The target is the P pilus assembly protein, pilin FimA, from Actinomycetes.

Target sequence: MALTISASGTQAATINTEHTLTTLTGPKTFTLHVDCNAMSHGSGTADELELRIKANVLSGGTERVVYFALFTGAQDIPIKISLPVPVPQTATVTLKQTAGTGRSFPWAITTPD

Starting minibinder: VNYNYSKEWLAERIMYLGLQGDERYLKEIIELLEALAKKDRKLAKRALQIILAEFDLSDRMREEFKKLYRRLFGEEFSAKDYQ

The predicted pose of the binder on its target:
Amino acid sequence: MALTISASGTQAATINTEHTLTTLTGPKTFTLHVDCNAMSHGSGTADELELRIKANVLSGGTERVVYFALFTGAQDIPIKISLPVPVPQTATVTLKQTAGTGRSFPWAITTPD
Amino acid sequence: VNYNYSKEWLAERIMYLGLQGDERYLKEIIELLEALAKKDRKLAKRALQIILAEFDLSDRMREEFKKLYRRLFGEEFSAKDYQ
Repeated sequence: MALTISASGTQAATINTEHTLTTLTGPKTFTLHVDCNAMSHGSGTADELELRIKANVLSGGTERVVYFALFTGAQDIPIKISLPVPVPQTATVTLKQTAGTGRSFPWAITTPD
Repeated sequence: VNYNYSKEWLAERIMYLGLQGDERYLKEIIELLEALAKKDRKLAKRALQIILAEFDLSDRMREEFKKLYRRLFGEEFSAKDYQ
């Protein structure tokens, strides 16, 4: 099985802004990769990061959260990899930093070929 | 359940189980949130806010998580204040 990159980039986070990394179009299975090496425990307020994938079932349907990850502080294992997410129609992938100092996060979406 | 796991593992497990929307996990999620609150009260509060505001919950799960929020944090959950 080969993986291909469906989308990629680097997101500079503004605290409490839910940034759209990309949208996904199915029917395909996708995996989110985020490099969290920049996260820190801080001297006063540790960084806090939220990753979401929101998907619908039918075209034009309501997107609902189907993947959520919550991280705090420095990450011992910096490359975060989601479970595979089957997307029937569309999905939106977001990154939101809710505390600490806004960091930049390299990210990629992979899909099996 | 061994609650000596890191707060990162606890948060990951809580989010994963919460997304299943399955009442069979309700007791485990509550225990994990209690354990997380002992390690990092702010993170536990945020995790439960996320579950109540964004996850698809049965009426029973929603009421039990609201009770837990009140018990752990001494205040009522308010979706109005959720950001």

All structures and mutation effects described here were predicted by a model, not measured.

## Candidate 1: E8K and E54R

E8K with E54R was strongly disfavored by the calculation. Binder Glu54, in helix 3, had formed a salt bridge with target Arg52, while Glu8, in helix 1, only grazed target Thr72 and Gln75. The mutant could not be placed reliably. Repulsion between the two arginines is a plausible cause, though Lys8 may have contributed. The starting design remained the incumbent.

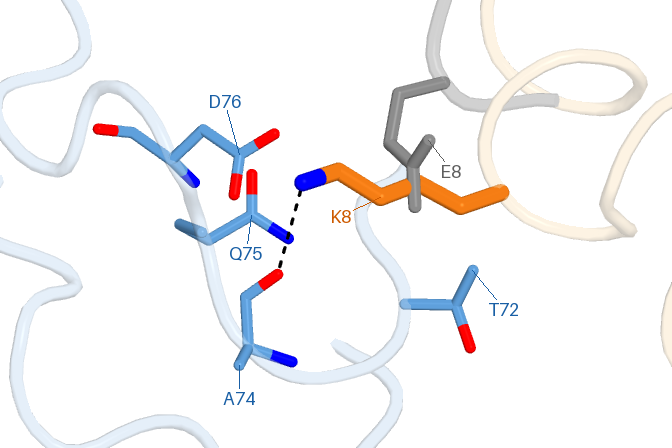
E8K near target Thr72, Ala74, Gln75 and Asp76, with the old side chain gray, the new one orange and target residues blue. In every panel, a dashed line is a polar contact in that particular model; some don't hold up in repeat predictions, and the text doesn't count them.

## Candidate 2: V1S and I50V

The modelled interaction got stronger with V1S and I50V. Neither residue at position 1 made lasting target contact. In helix 3, Ile50 had rested against target Phe68 and Leu70; valine kept only Phe68, and binder Tyr82 gained a hydrogen bond to target Arg52. The smaller side chain may have let the surfaces settle differently, but neither mutation was tested alone. Both were carried forward.

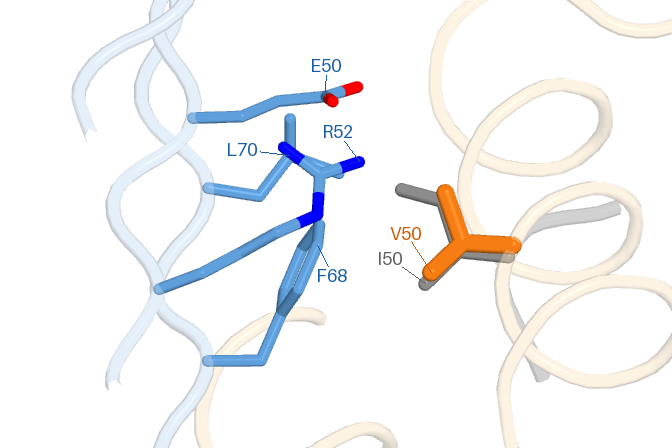
I50V with target Glu50, Arg52, Phe68 and Leu70.

## Candidate 3: L43I

L43I left the score essentially unchanged. Like leucine, isoleucine at this helix 3 position lay against target Leu70 and Thr72, and it also reached Glu48. The two hydrophobic isomers seemed interchangeable here, and Leu43 stayed.

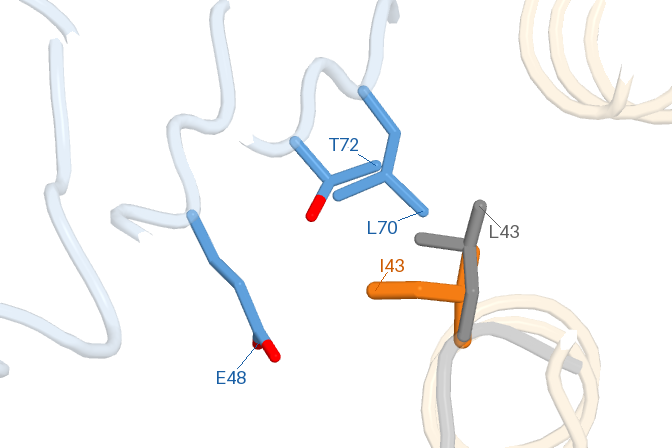
L43I with target Glu48, Leu70 and Thr72.

## Candidate 4: E8Y and D40A

E8Y plus D40A was expected to reduce affinity. Where Glu8 had brushed target Thr72, tyrosine hydrogen-bonded to its backbone and side chain and to Gln75, and pressed against Phe71 and Gln75. Binder loop residue 40 lost its faint contact with Thr72. Elsewhere, binder Lys42 lost its salt bridge to target Glu48, and binder Phe55 left target Phe68. These losses may have outweighed the local gains, and the pair was dropped.

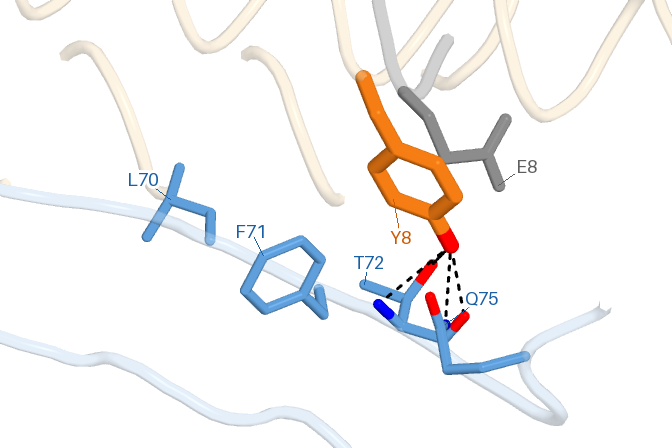
E8Y with target Leu70, Phe71, Thr72 and Gln75.

## Candidate 5: R46K and V50Y

Combining R46K and V50Y gave a candidate far inferior by the score. In the incumbent's helix 3, Arg46 paired with target Glu50 and Val50 contacted target Phe68. No dependable complex emerged for the mutant. Lysine preserved the charge, so crowding by the much larger tyrosine was the likelier, though unproven, cause. Neither was kept.

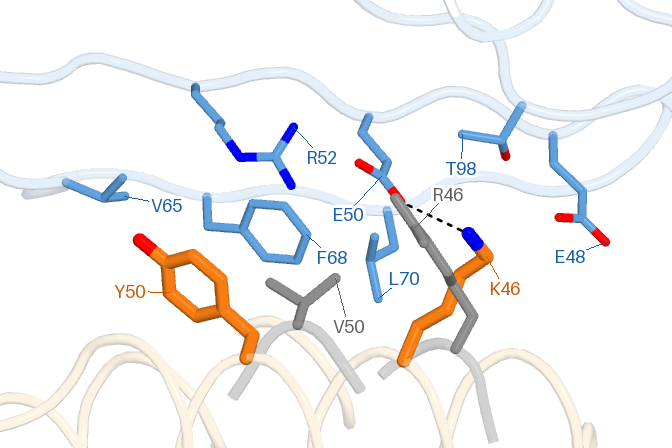
R46K and V50Y with target Glu48, Glu50, Arg52, Val65, Phe68, Leu70 and Thr98.

## Candidate 6: A11L and F55Y

The calculation was indifferent to A11L with F55Y. In helix 1, leucine turned alanine's marginal contact with target Leu70 into proper packing. In the loop after helix 3, Tyr55 met target Phe68 as phenylalanine had. The added hydrophobic contact brought no net benefit, and the incumbent stood.

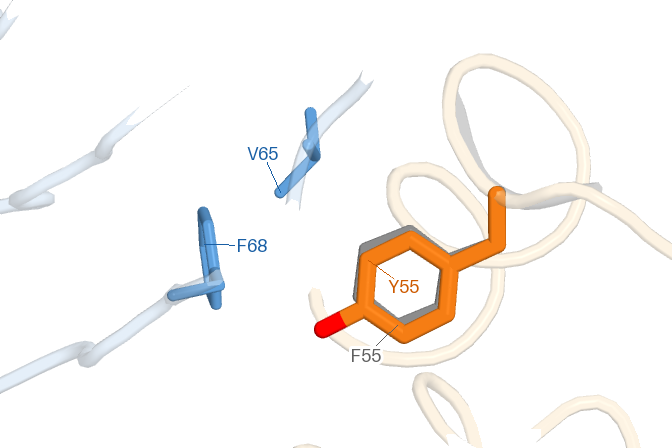
F55Y with target Val65 and Phe68.

## Candidate 7: L19H and E54I

L19H and E54I made the modelled interaction much weaker. Binder Leu19, in helix 1, had covered the target strand from Val65 to Phe68, a hydrophobic stretch probably ill suited to polar histidine. Isoleucine, meanwhile, could not replace Glu54's salt bridge to target Arg52. The mutant's placement was too uncertain to separate these effects, and it was discarded.

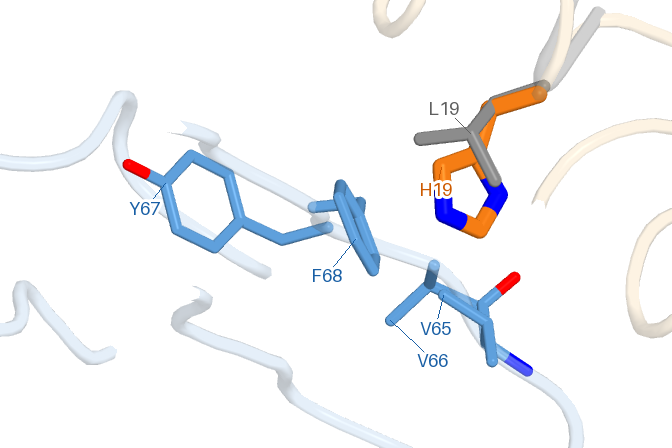
L19H, overlaid on the earlier design's pose, with target Val65, Val66, Tyr67 and Phe68.

## Candidate 8: E8Q and K42R

E8Q together with K42R was expected to enhance affinity. Glu8 had scarcely reached target Thr72, whereas glutamine hydrogen-bonded to the backbone of Leu70 and Thr72 and to Gln75, and leaned on Phe71. Its amide can donate hydrogen bonds, which a charged carboxylate cannot, and it is less bulky than the tyrosine tried earlier. In helix 3, Arg42 preserved lysine's salt bridge to target Glu48. The new contacts pointed to Gln8, although the credit could not be divided. This became the incumbent.

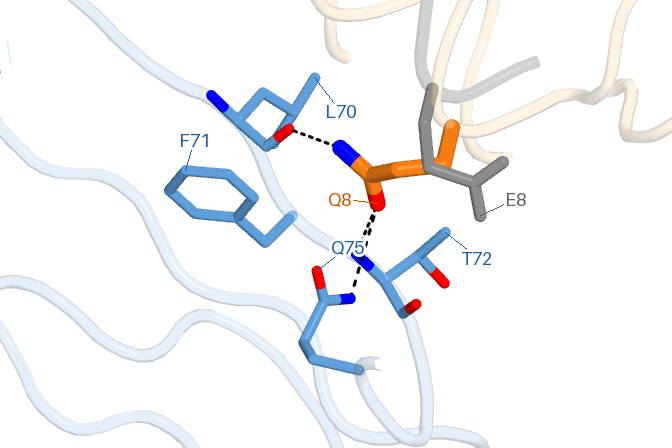
E8Q with target Leu70, Phe71, Thr72 and Gln75.

## Candidate 9: K7L

K7L made no appreciable difference to predicted affinity. Lysine in helix 1 had lain against target Thr72, which leucine only skimmed, and binder Gln8 lost its hydrogen bond to target Gln75. Neither contact appeared essential. Lys7 was retained.

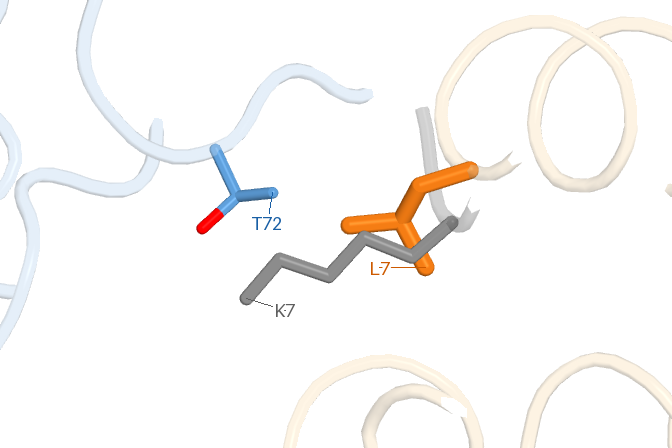
K7L with target Thr72.

## Candidate 10: L43F

The calculation favored L43F. Phenylalanine kept leucine's contacts with target Leu70 and Thr72 and added Phe71, although binder Gln8 again lost its bond to target Gln75. The broad aromatic ring probably covered this patch more fully than leucine or isoleucine could. Phe43 joined the incumbent.

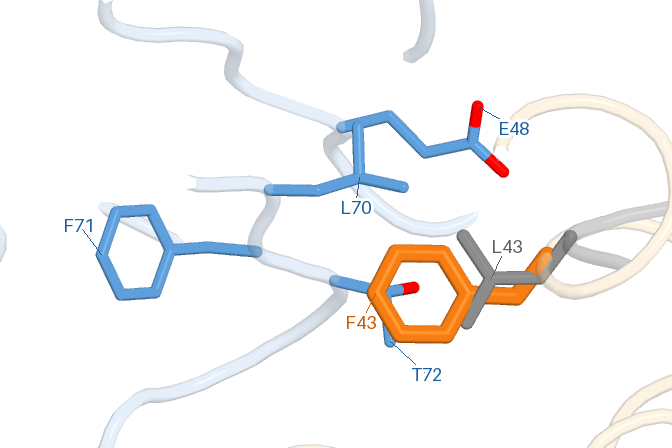
L43F with target Glu48, Leu70, Phe71 and Thr72.

## Candidate 11: K7R and F43L

With K7R and the reversion F43L, predicted affinity fell sharply. Leu43 gave up the contact with target Phe71, and Arg7 traded lysine's packing on target Thr72 for glancing contacts with His41 and Thr72. The fall seemed too large for the reversion alone, suggesting that arginine also did harm. Both were rejected.

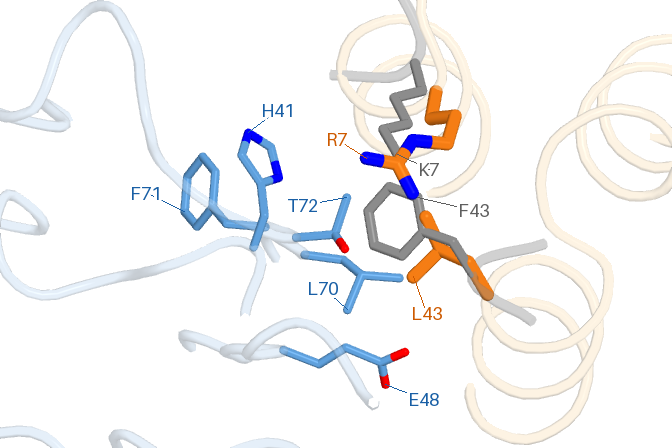
F43L and K7R with target His41, Glu48, Leu70, Phe71 and Thr72.

## Candidate 12: D40N and D56E

D40N with D56E scored about level with the incumbent. Of these binder loop residues, Asn40 stayed on the fringe of target Thr72, while Glu56 kept aspartate's salt bridge to target Arg64 and also lay along it. Binder Arg42 gained packing against target Glu48. The charge pairings were unaltered, perhaps explaining the tie, and neither mutation was adopted.

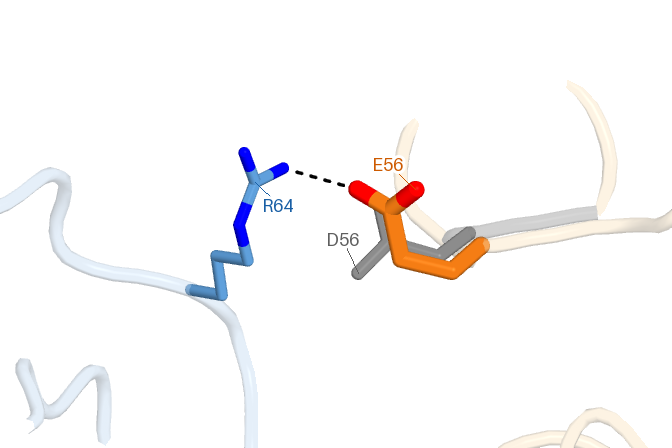
D56E with target Arg64.

## Candidate 13: R46K and Y82F

R46K paired with Y82F was inferior by the score. Lys46 maintained the salt bridge to target Glu50, packed against Glu50, Leu70 and Thr98, and escaped arginine's proximity to the positive Arg52 and Lys96. However, in the binder's tail, Phe82 lost tyrosine's light contact with target Arg52, and Gln83 lost its backbone hydrogen bond to target Lys96. Binder Glu54 also came near the like-charged target Glu50. A loosened tail or poorer charge arrangement could explain the result. The incumbent stayed.

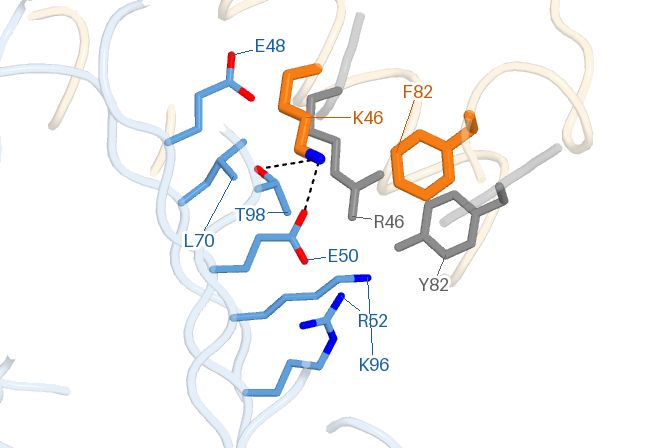
R46K and Y82F with target Glu48, Glu50, Arg52, Leu70, Lys96 and Thr98.

## Candidate 14: L19F and A47I

A large reduction in affinity was predicted for L19F with A47I. Leu19 had contacted target Val65 and Tyr67, but phenylalanine kept only Val65. Ile47, in helix 3, was no better engaged with target Leu70 than alanine. Binder Tyr16, Phe55 and Asp56 lost their respective target partners Leu83, Phe68 and Arg64, although Gln83 gained a hydrogen bond to target Asn16. The added bulk may have pried the interface apart, and the pair was set aside.

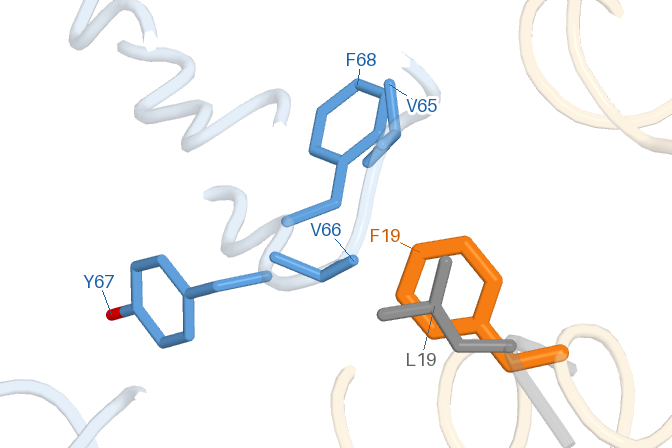
L19F with target Val65, Val66, Tyr67 and Phe68.

## Candidate 15: D56E

On its own, D56E neither strengthened nor weakened the modelled interaction noticeably. Either acid bridged to target Arg64, suggesting that the binder loop could accommodate the extra length. Asp56 remained.

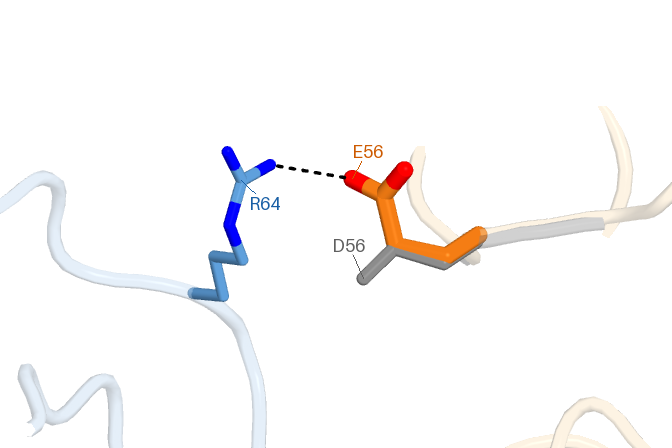
D56E with target Arg64.

## Candidate 16: D56E and E76D

D56E combined with E76D was likewise neutral in the calculation. The salt bridge to target Arg64 persisted, and binder loop residue 76 had no consistent target contact as either acid. The incumbent was unchanged.

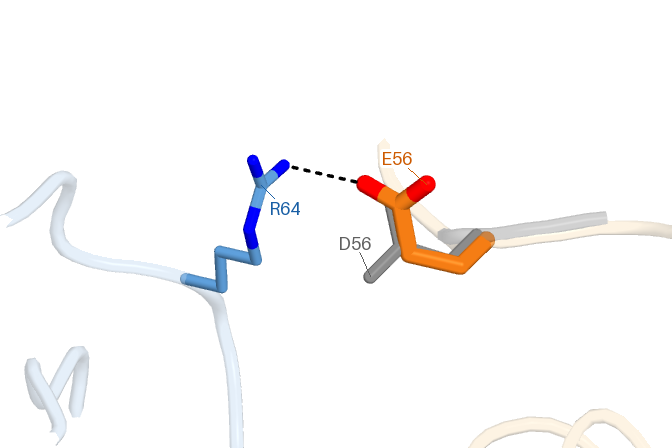
D56E with target Arg64.

## Candidate 17: K7R and R42V

The calculation heavily disfavored K7R with R42V. Arg7 again only brushed target His41 and Thr72, losing lysine's packing. Valine, short and uncharged, gave up Arg42's salt bridge and hardly reached target Glu48. Losing that bridge was a plausible cause, but Arg7 had also featured in an earlier large drop. Neither was carried forward.

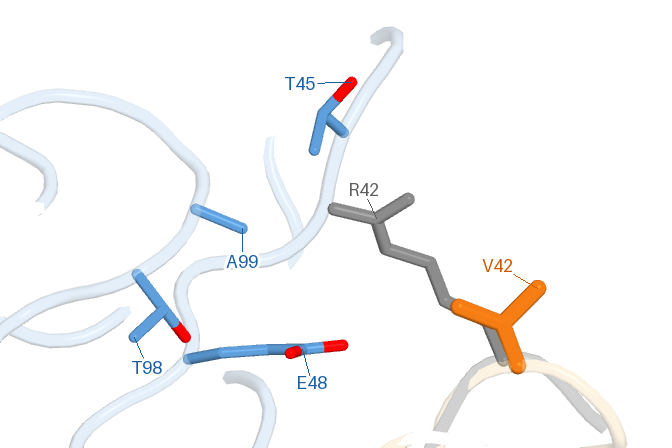
R42V with target Thr45, Glu48, Thr98 and Ala99.

## The resulting design

Candidate 10 was the best overall, carrying V1S, E8Q, K42R, L43F and I50V. It was far superior to the start by the score, and its interface was predicted with confidence.

Final sequence: SNYNYSKQWLAERIMYLGLQGDERYLKEIIELLEALAKKDRRFAKRALQVILAEFDLSDRMREEFKKLYRRLFGEEFSAKDYQ

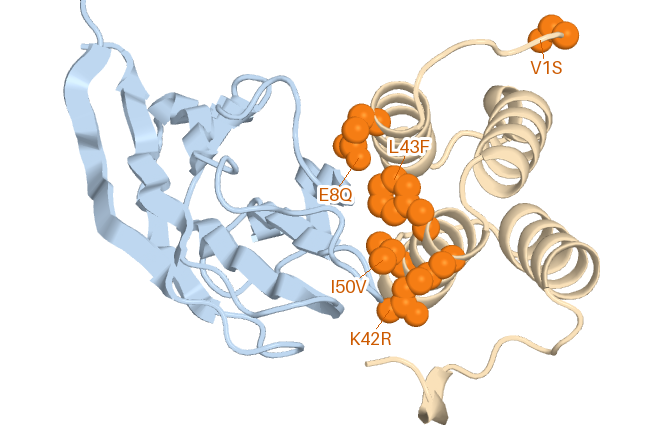
The final complex, with the target pale blue, the binder pale orange and side chains that differ from the start as orange spheres.

## What the target wants

The predictions favored hydrophobic side chains of suitable size along the target's Val65 to Thr72 stretch. Binder Leu19 covered Val65 and Tyr67, while Met15, Val50 and Phe55 met Phe68, and Tyr16 rested on nearby Leu83. The clearest single gain came from an aromatic ring at position 43, spanning target Leu70, Phe71 and Thr72. Beside that patch, the favored design used a neutral amide, Gln8, to hydrogen-bond to the target backbone.

The calculation also favored complementary charges: binder Arg42 and Arg46 opposite target Glu48 and Glu50, and binder Glu54 and an acid of either length at 56 opposite target Arg52 and Arg64.

The predictions argued against removing the charge at binder position 42 or 54, placing large rings at 8 or 50, replacing Leu19 with histidine or phenylalanine, introducing Arg7, and combining Lys46 with Phe82. Each of these warnings came from paired mutations, so the blame on any one residue remained an inference.